The target is the sulfur carrier protein CysO.

Target sequence: MSVTVSIPTILRPHTGGEKRVTASGDTLEAVISDLEANYSGISERLVDPANPGKLHRFVNIYVNDEDVRFSGGLATEIADGDSVTILPAVAGG

Starting minibinder: SNYSPAQKREIAVDLGEEVIKIASSYLAKGRIDDPRLKRALKKLKEAIAKGAPNRILIRELKIIRDGMAKVQPNLAKVIQTAINLLQQ

Predicted starting complex, target first:
Amino acid sequence: MSVTVSIPTILRPHTGGEKRVTASGDTLEAVISDLEANYSGISERLVDPANPGKLHRFVNIYVNDEDVRFSGGLATEIADGDSVTILPAVAGG
Amino acid sequence: SNYSPAQKREIAVDLGEEVIKIASSYLAKGRIDDPRLKRALKKLKEAIAKGAPNRILIRELKIIRDGMAKVQPNLAKVIQTAINLLQQ
């Protein structure tokens, strides 16, 4: 299945400047693995390197309009045509 | 910061566009009924499209941040990031 992933400006060096890319996977974890296969280095910006089962604390990820921290984190199910939005998190905001 | 003011604005506008998408979906699904938030989202979209000054973007972002703070607190933090970038 195919989903659109919106890449924030600060991560676009990993995608060669692309704001929107296509990825495959039936969970967020699978989508992130697919992204890493095509854009080396991006996964370490999205997944906590000390806790590989958890999202990096300085990113927020939305599947459609839902913050994935409230829908199962990396285990969040992804349907065909879903929109995945990656946003930086702010400490202290 | 390593970014110029123009680059900070570009980052903030990008964040603002994604905030508009997410918050508008919340309003469209009836998960919040807030006319001031709805108006601020429209004004932010228009202000971005016409290249309005940072102070105009900041004004609307603050209304949207406050309108989303209880239902989407992590989105409110993203909005604050955009505000901070525009103030630098």

All structures and binding changes described here were predicted by a computational model, and none was measured.

## Trial 1: K21T

K21T, placed in the starting design, left predicted binding about where it was. On binder helix 1, K21 had hydrogen-bonded to target S83 and T85, but also sat near the like charge of target R20. Threonine made no lasting contact, while binder E18 gained a hydrogen bond to target S6. Losses and gains may have cancelled, and the starting design remained the incumbent.

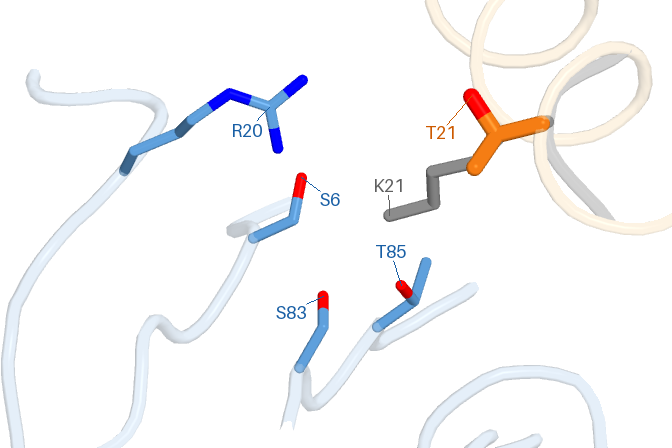
K21T beside target S6, R20, S83 and T85, with the old side chain gray, the new one orange and target residues blue. These views use one predicted model apiece and draw its polar contacts as dashes; a bond that most other predictions lack is treated as absent in the text.

## Trial 2: Q72L

When the binder took on Q72L, the result was a large improvement in predicted binding. This loop position exchanged a hydrogen bond to the backbone of target D65 for glancing contact with target D67 and F70. Elsewhere, binder K21 traded its hydrogen bond to target T85 for a salt bridge with target D65, and binder Y26 engaged target E66, while salt bridges from binder E17 to target K19 and binder E18 to target R20 disappeared. The gain may owe more to this rearrangement than to leucine's own contacts. Q72L was carried forward.

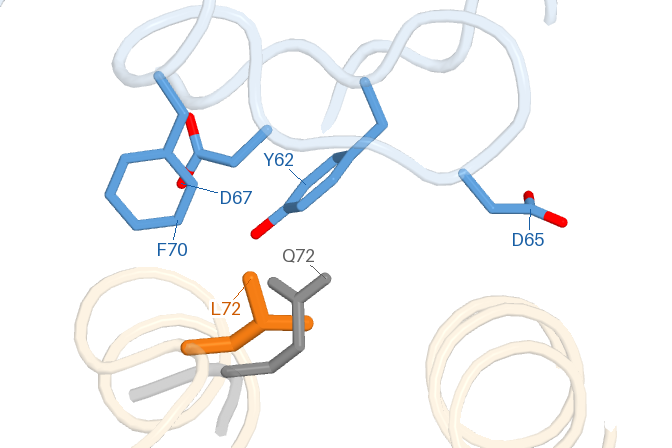
Q72L with target Y62, D65, D67 and F70.

## Trial 3: K42E

With K42E, computed binding came out about equal to the incumbent's. Neither side chain at this helix 2 position made steady contact with the target, which probably explains why reversing the charge mattered so little. K42 stayed.

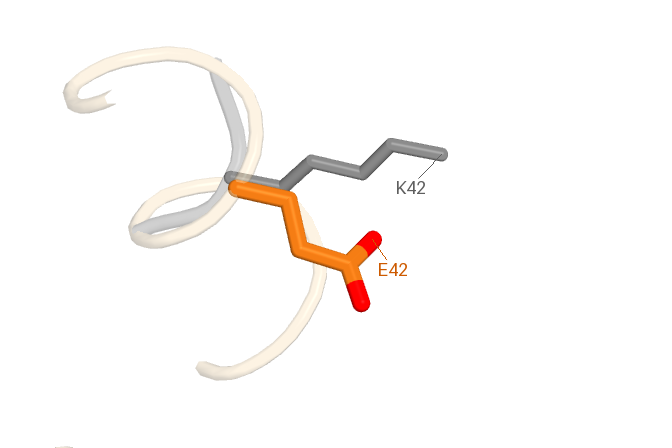
K42E, with no target residue near enough to draw.

## Trial 4: I32S

I32S produced far weaker predicted binding and was discarded. Neither residue at this loop position engaged the target, yet the interface shifted. Binder K21 lost its salt bridge with target D65 and again lay near target R20, and binder I11 and D14 lost contacts with target I10 and T9, respectively. The returning salt bridges of binder E17 and E18 did not compensate. Isoleucine may support the loop from within the binder, influencing the interface indirectly.

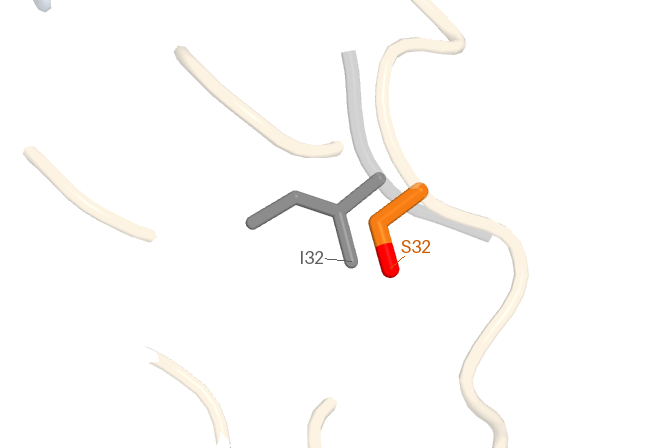
I32S, with the old binder laid onto the new pose and no target residue in drawing range.

## Trial 5: R55K

Introducing R55K into the incumbent left modelled binding essentially unchanged. The substitution preserved the charge at a helix 3 position with no lasting target contact. Packing between binder T81 and target V90 was lost at no evident cost, and R55 was retained.

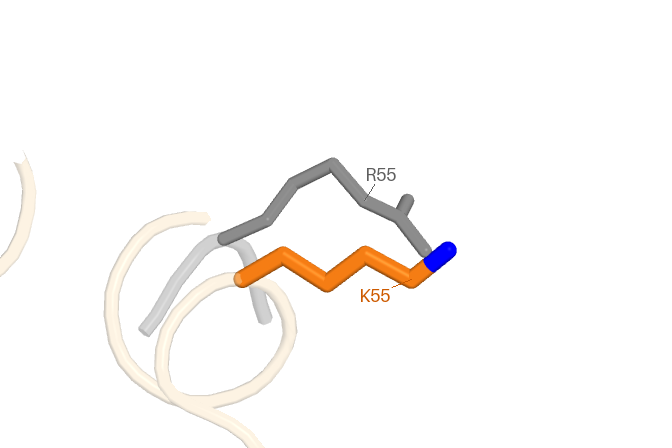
R55K, with no target residue close enough to show.

## Trial 6: K21T with L72 present

When the binder took on K21T again, now alongside L72, the result was a large loss of predicted binding. Threonine still found no steady partner, but this time the lysine it replaced had been salt-bridged to target D65. The bridge from binder K29 to target E66 also went. The same substitution thus seems to have removed a mixed set of interactions in the first trial and a favorable one here. K21 stayed.

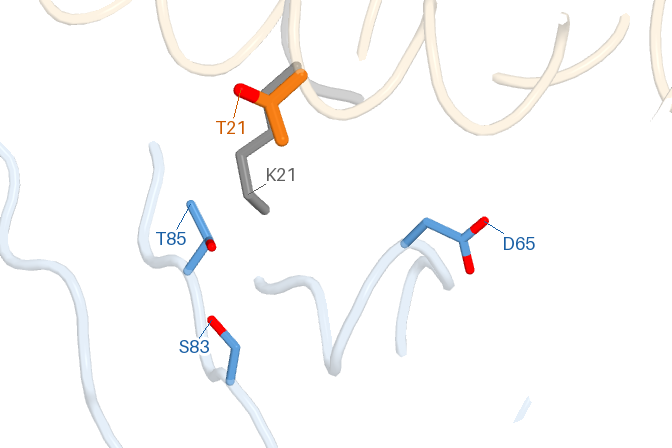
K21T with target D65, S83 and T85.

## Trial 7: R31Q

With R31Q, predicted binding came out far weaker than the incumbent's. The loop arginine had formed a salt bridge with target E66, which the shorter, neutral glutamine only grazed. Hydrogen bonds from binder S25 to target D65 and binder N74 to target D67 were lost too, suggesting that the arginine helped seat the binder along this acidic stretch. R31 was kept.

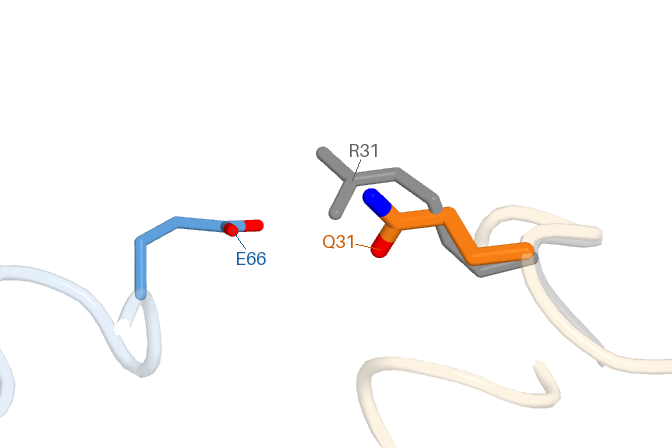
R31Q with target E66.

## Trial 8: E18G

E18G produced tighter predicted binding. The helix 1 glutamate had bridged to target K19 and rested against target T85 and L87, whereas glycine only brushed L87. Binder D14 gained packing against target T9 while losing its bridge to target K19, and binder K29 found a hydrogen bond to the backbone of target N64. Binder N74 and L75 lost hydrogen bonds.

These contacts do not readily explain the gain, and glycine usually destabilizes a helix. Perhaps removing a carboxylate beside hydrophobic target L87 avoided the cost of stripping away its water, or let the helix settle better. E18G joined Q72L in the incumbent.

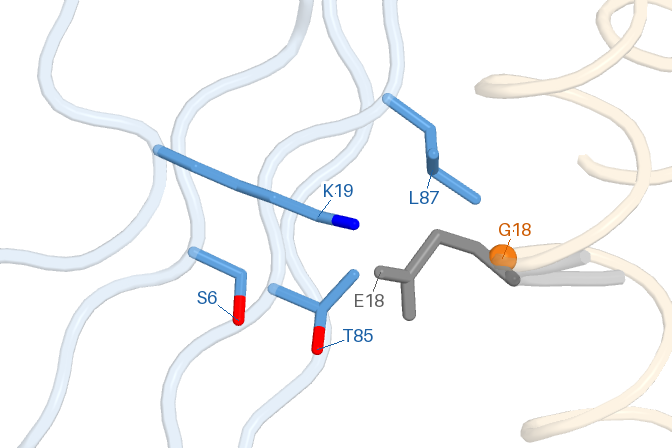
E18G with target S6, K19, T85 and L87.

## Trial 9: L15F

L15F, placed in the incumbent, shifted computed binding unfavorably and was dropped. Both side chains packed from helix 1 against target P88, so the contacts gave no clear cause. The rigid ring may simply have fitted less well.

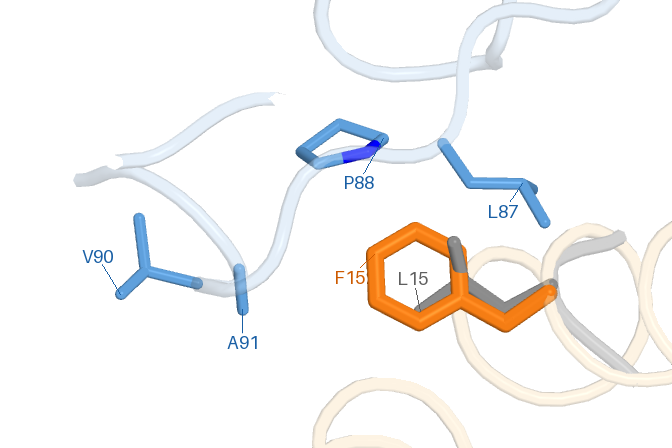
L15F with target L87, P88, V90 and A91.

## Trial 10: D14A

Giving the binder D14A resulted in a large loss of predicted binding. From helix 1, the aspartate had packed against target T9, hydrogen-bonded to its backbone and side chain, and formed a salt bridge with target R12. Alanine's methyl group could supply none of those polar interactions and scarcely reached either residue. D14 stayed.

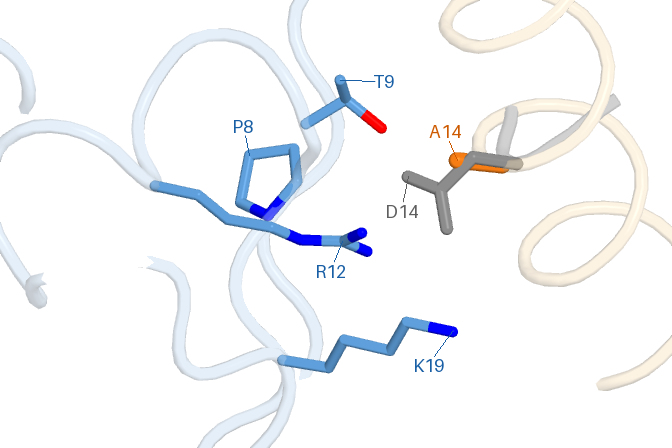
D14A with target P8, T9, R12 and K19.

## Trial 11: K21H

With K21H, modelled binding came out far weaker than the incumbent's. Lysine had both packed against target D65 and paired with its charge, while histidine, shorter and mostly neutral, only skimmed target N64 and T85. Binder Y26 also let go of target E66. New bridges from binder K29 and R31 to target D65 apparently could not stand in for what was lost, and K21 was retained.

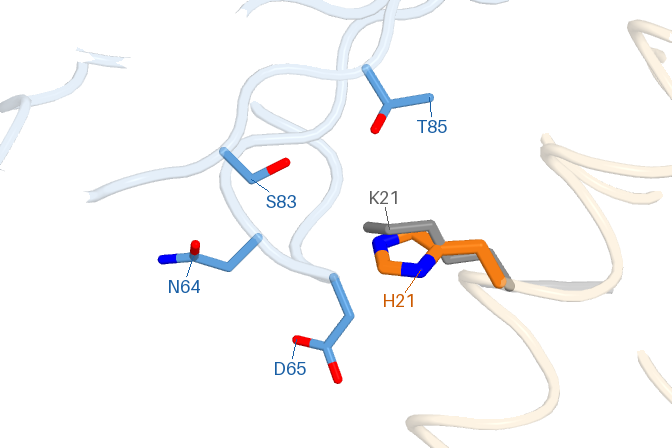
K21H with target N64, D65, S83 and T85.

## Trial 12: Y26R

Y26R produced weaker predicted binding. The helix 1 tyrosine had lain against target E66 and hydrogen-bonded to it. Arginine made a salt bridge there and also contacted target D65, but the bridges from binder K21 to target D65 and binder K29 to target E66 broke. Another cation may have competed for carboxylates that already had partners. Y26 stayed.

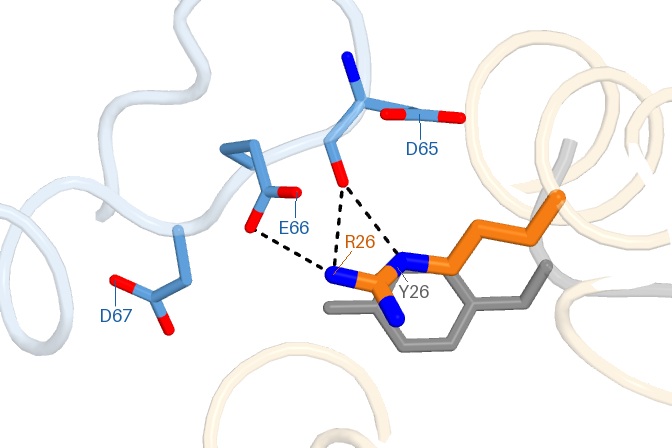
Y26R with target D65, E66 and D67.

## Trial 13: L15V

Placing L15V in the incumbent moved predicted binding in the unfavorable direction. Valine still met target P88, although binder K29 lost its hydrogen bond to the backbone of target N64. Since a larger and a smaller hydrophobic residue both fared worse, leucine's particular shape probably suited this site, and it was kept.

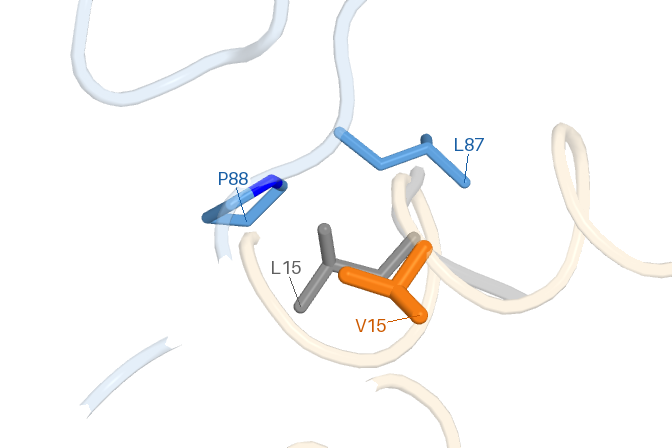
L15V with target L87 and P88.

## Trial 14: K77F

When the binder took on K77F, there was no appreciable change in computed binding. Lysine and phenylalanine alike only grazed target A89 from helix 4, so the ring presumably found little surface to bury. The substitution was not adopted.

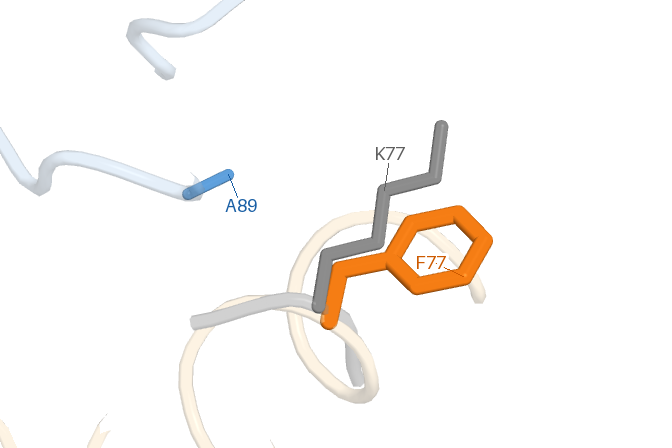
K77F with target A89.

## Trial 15: D14N

With D14N, predicted binding came out about level with the incumbent's. Asparagine gave up the salt bridge to target R12 but preserved the packing and hydrogen bonds at target T9. Set beside D14A, this suggested that the hold on T9 mattered much more than the charge. The incumbent kept D14.

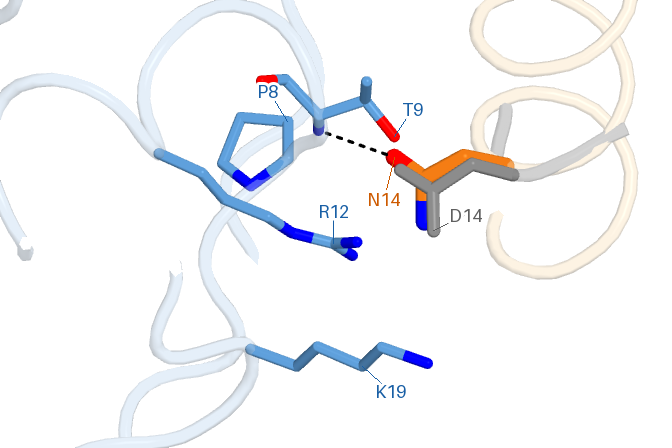
D14N with target P8, T9, R12 and K19.

## Trial 16: I11L

I11L produced weaker modelled binding and was set aside. Both isomers packed from helix 1 against target T9 and I10, leaving the difference unexplained by contacts. Isoleucine's branching near the backbone may have matched that surface more closely.

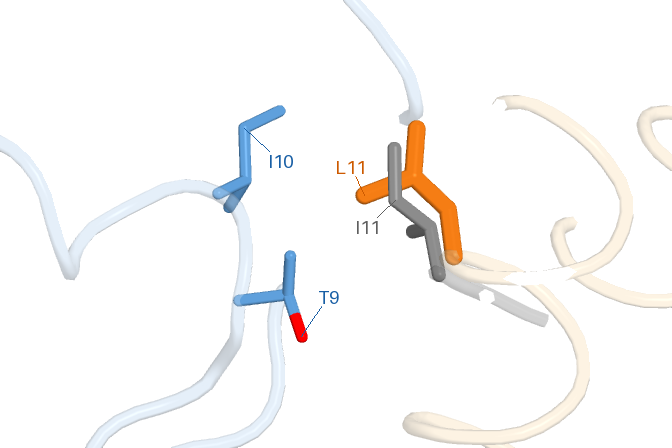
I11L with target T9 and I10.

## Trial 17: I22F

I22F, placed in the incumbent, shifted predicted binding sharply for the worse. The helix 1 isoleucine had nestled against target Y62 and D65, and phenylalanine additionally reached target T85 and L87. However, binder K21 lost its salt bridge to target D65, and binder Y26 lost its hold on target E66. The bulkier ring probably pushed these partners apart, and I22 stayed.

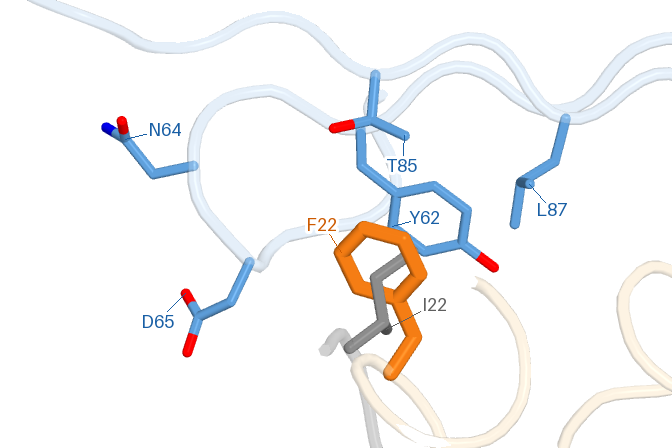
I22F with target Y62, N64, D65, T85 and L87.

## The final design

The best design carried Q72L and E18G. Its interface was modelled with confidence, and its predicted binding was far better than the starting design's.

Final sequence: SNYSPAQKREIAVDLGEGVIKIASSYLAKGRIDDPRLKRALKKLKEAIAKGAPNRILIRELKIIRDGMAKVLPNLAKVIQTAINLLQQ

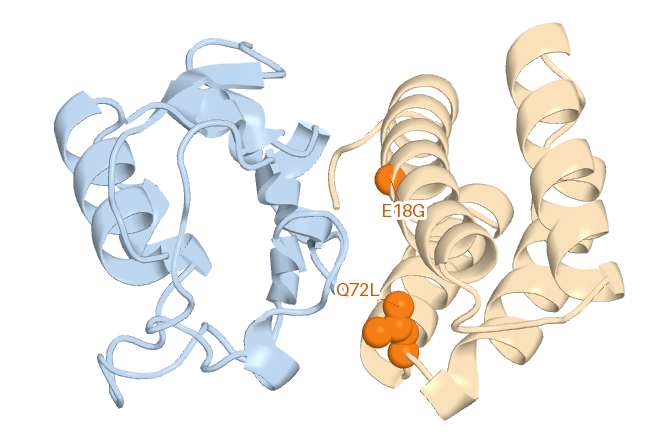
The final complex, with the target pale blue, the binder pale orange and the substituted positions, E18G and Q72L, as orange spheres.

## What CysO wants from a binder

The predictions favored a precise arrangement around target D65 and E66. Long, positive side chains at binder positions 21 and 31 supplied salt bridges, accompanied by S25, Y26 and K29. Shorter, neutral replacements for K21 or R31 were very costly once L72 was present, yet extra positive charge at position 26 also hurt.

Along helix 1, the predictions favored aspartate or asparagine at binder position 14 to hydrogen-bond with target T9. They also preferred specific aliphatic shapes: binder I11 against target T9 and I10, binder L15 against target P88, and binder I22 against target Y62 and D65. Binder V78, T81 and L85 added packing along the target's C-terminal stretch, although they were never varied.

Glycine was favored over glutamate at binder position 18, and leucine over glutamine at 72, though each made little contact itself. The changes tried at binder positions 42, 55 and 77 were neutral. The predictions argued against phenylalanine at 15 or 22, alanine at 14, and serine in place of I32, which mattered despite having no steady contact with the target.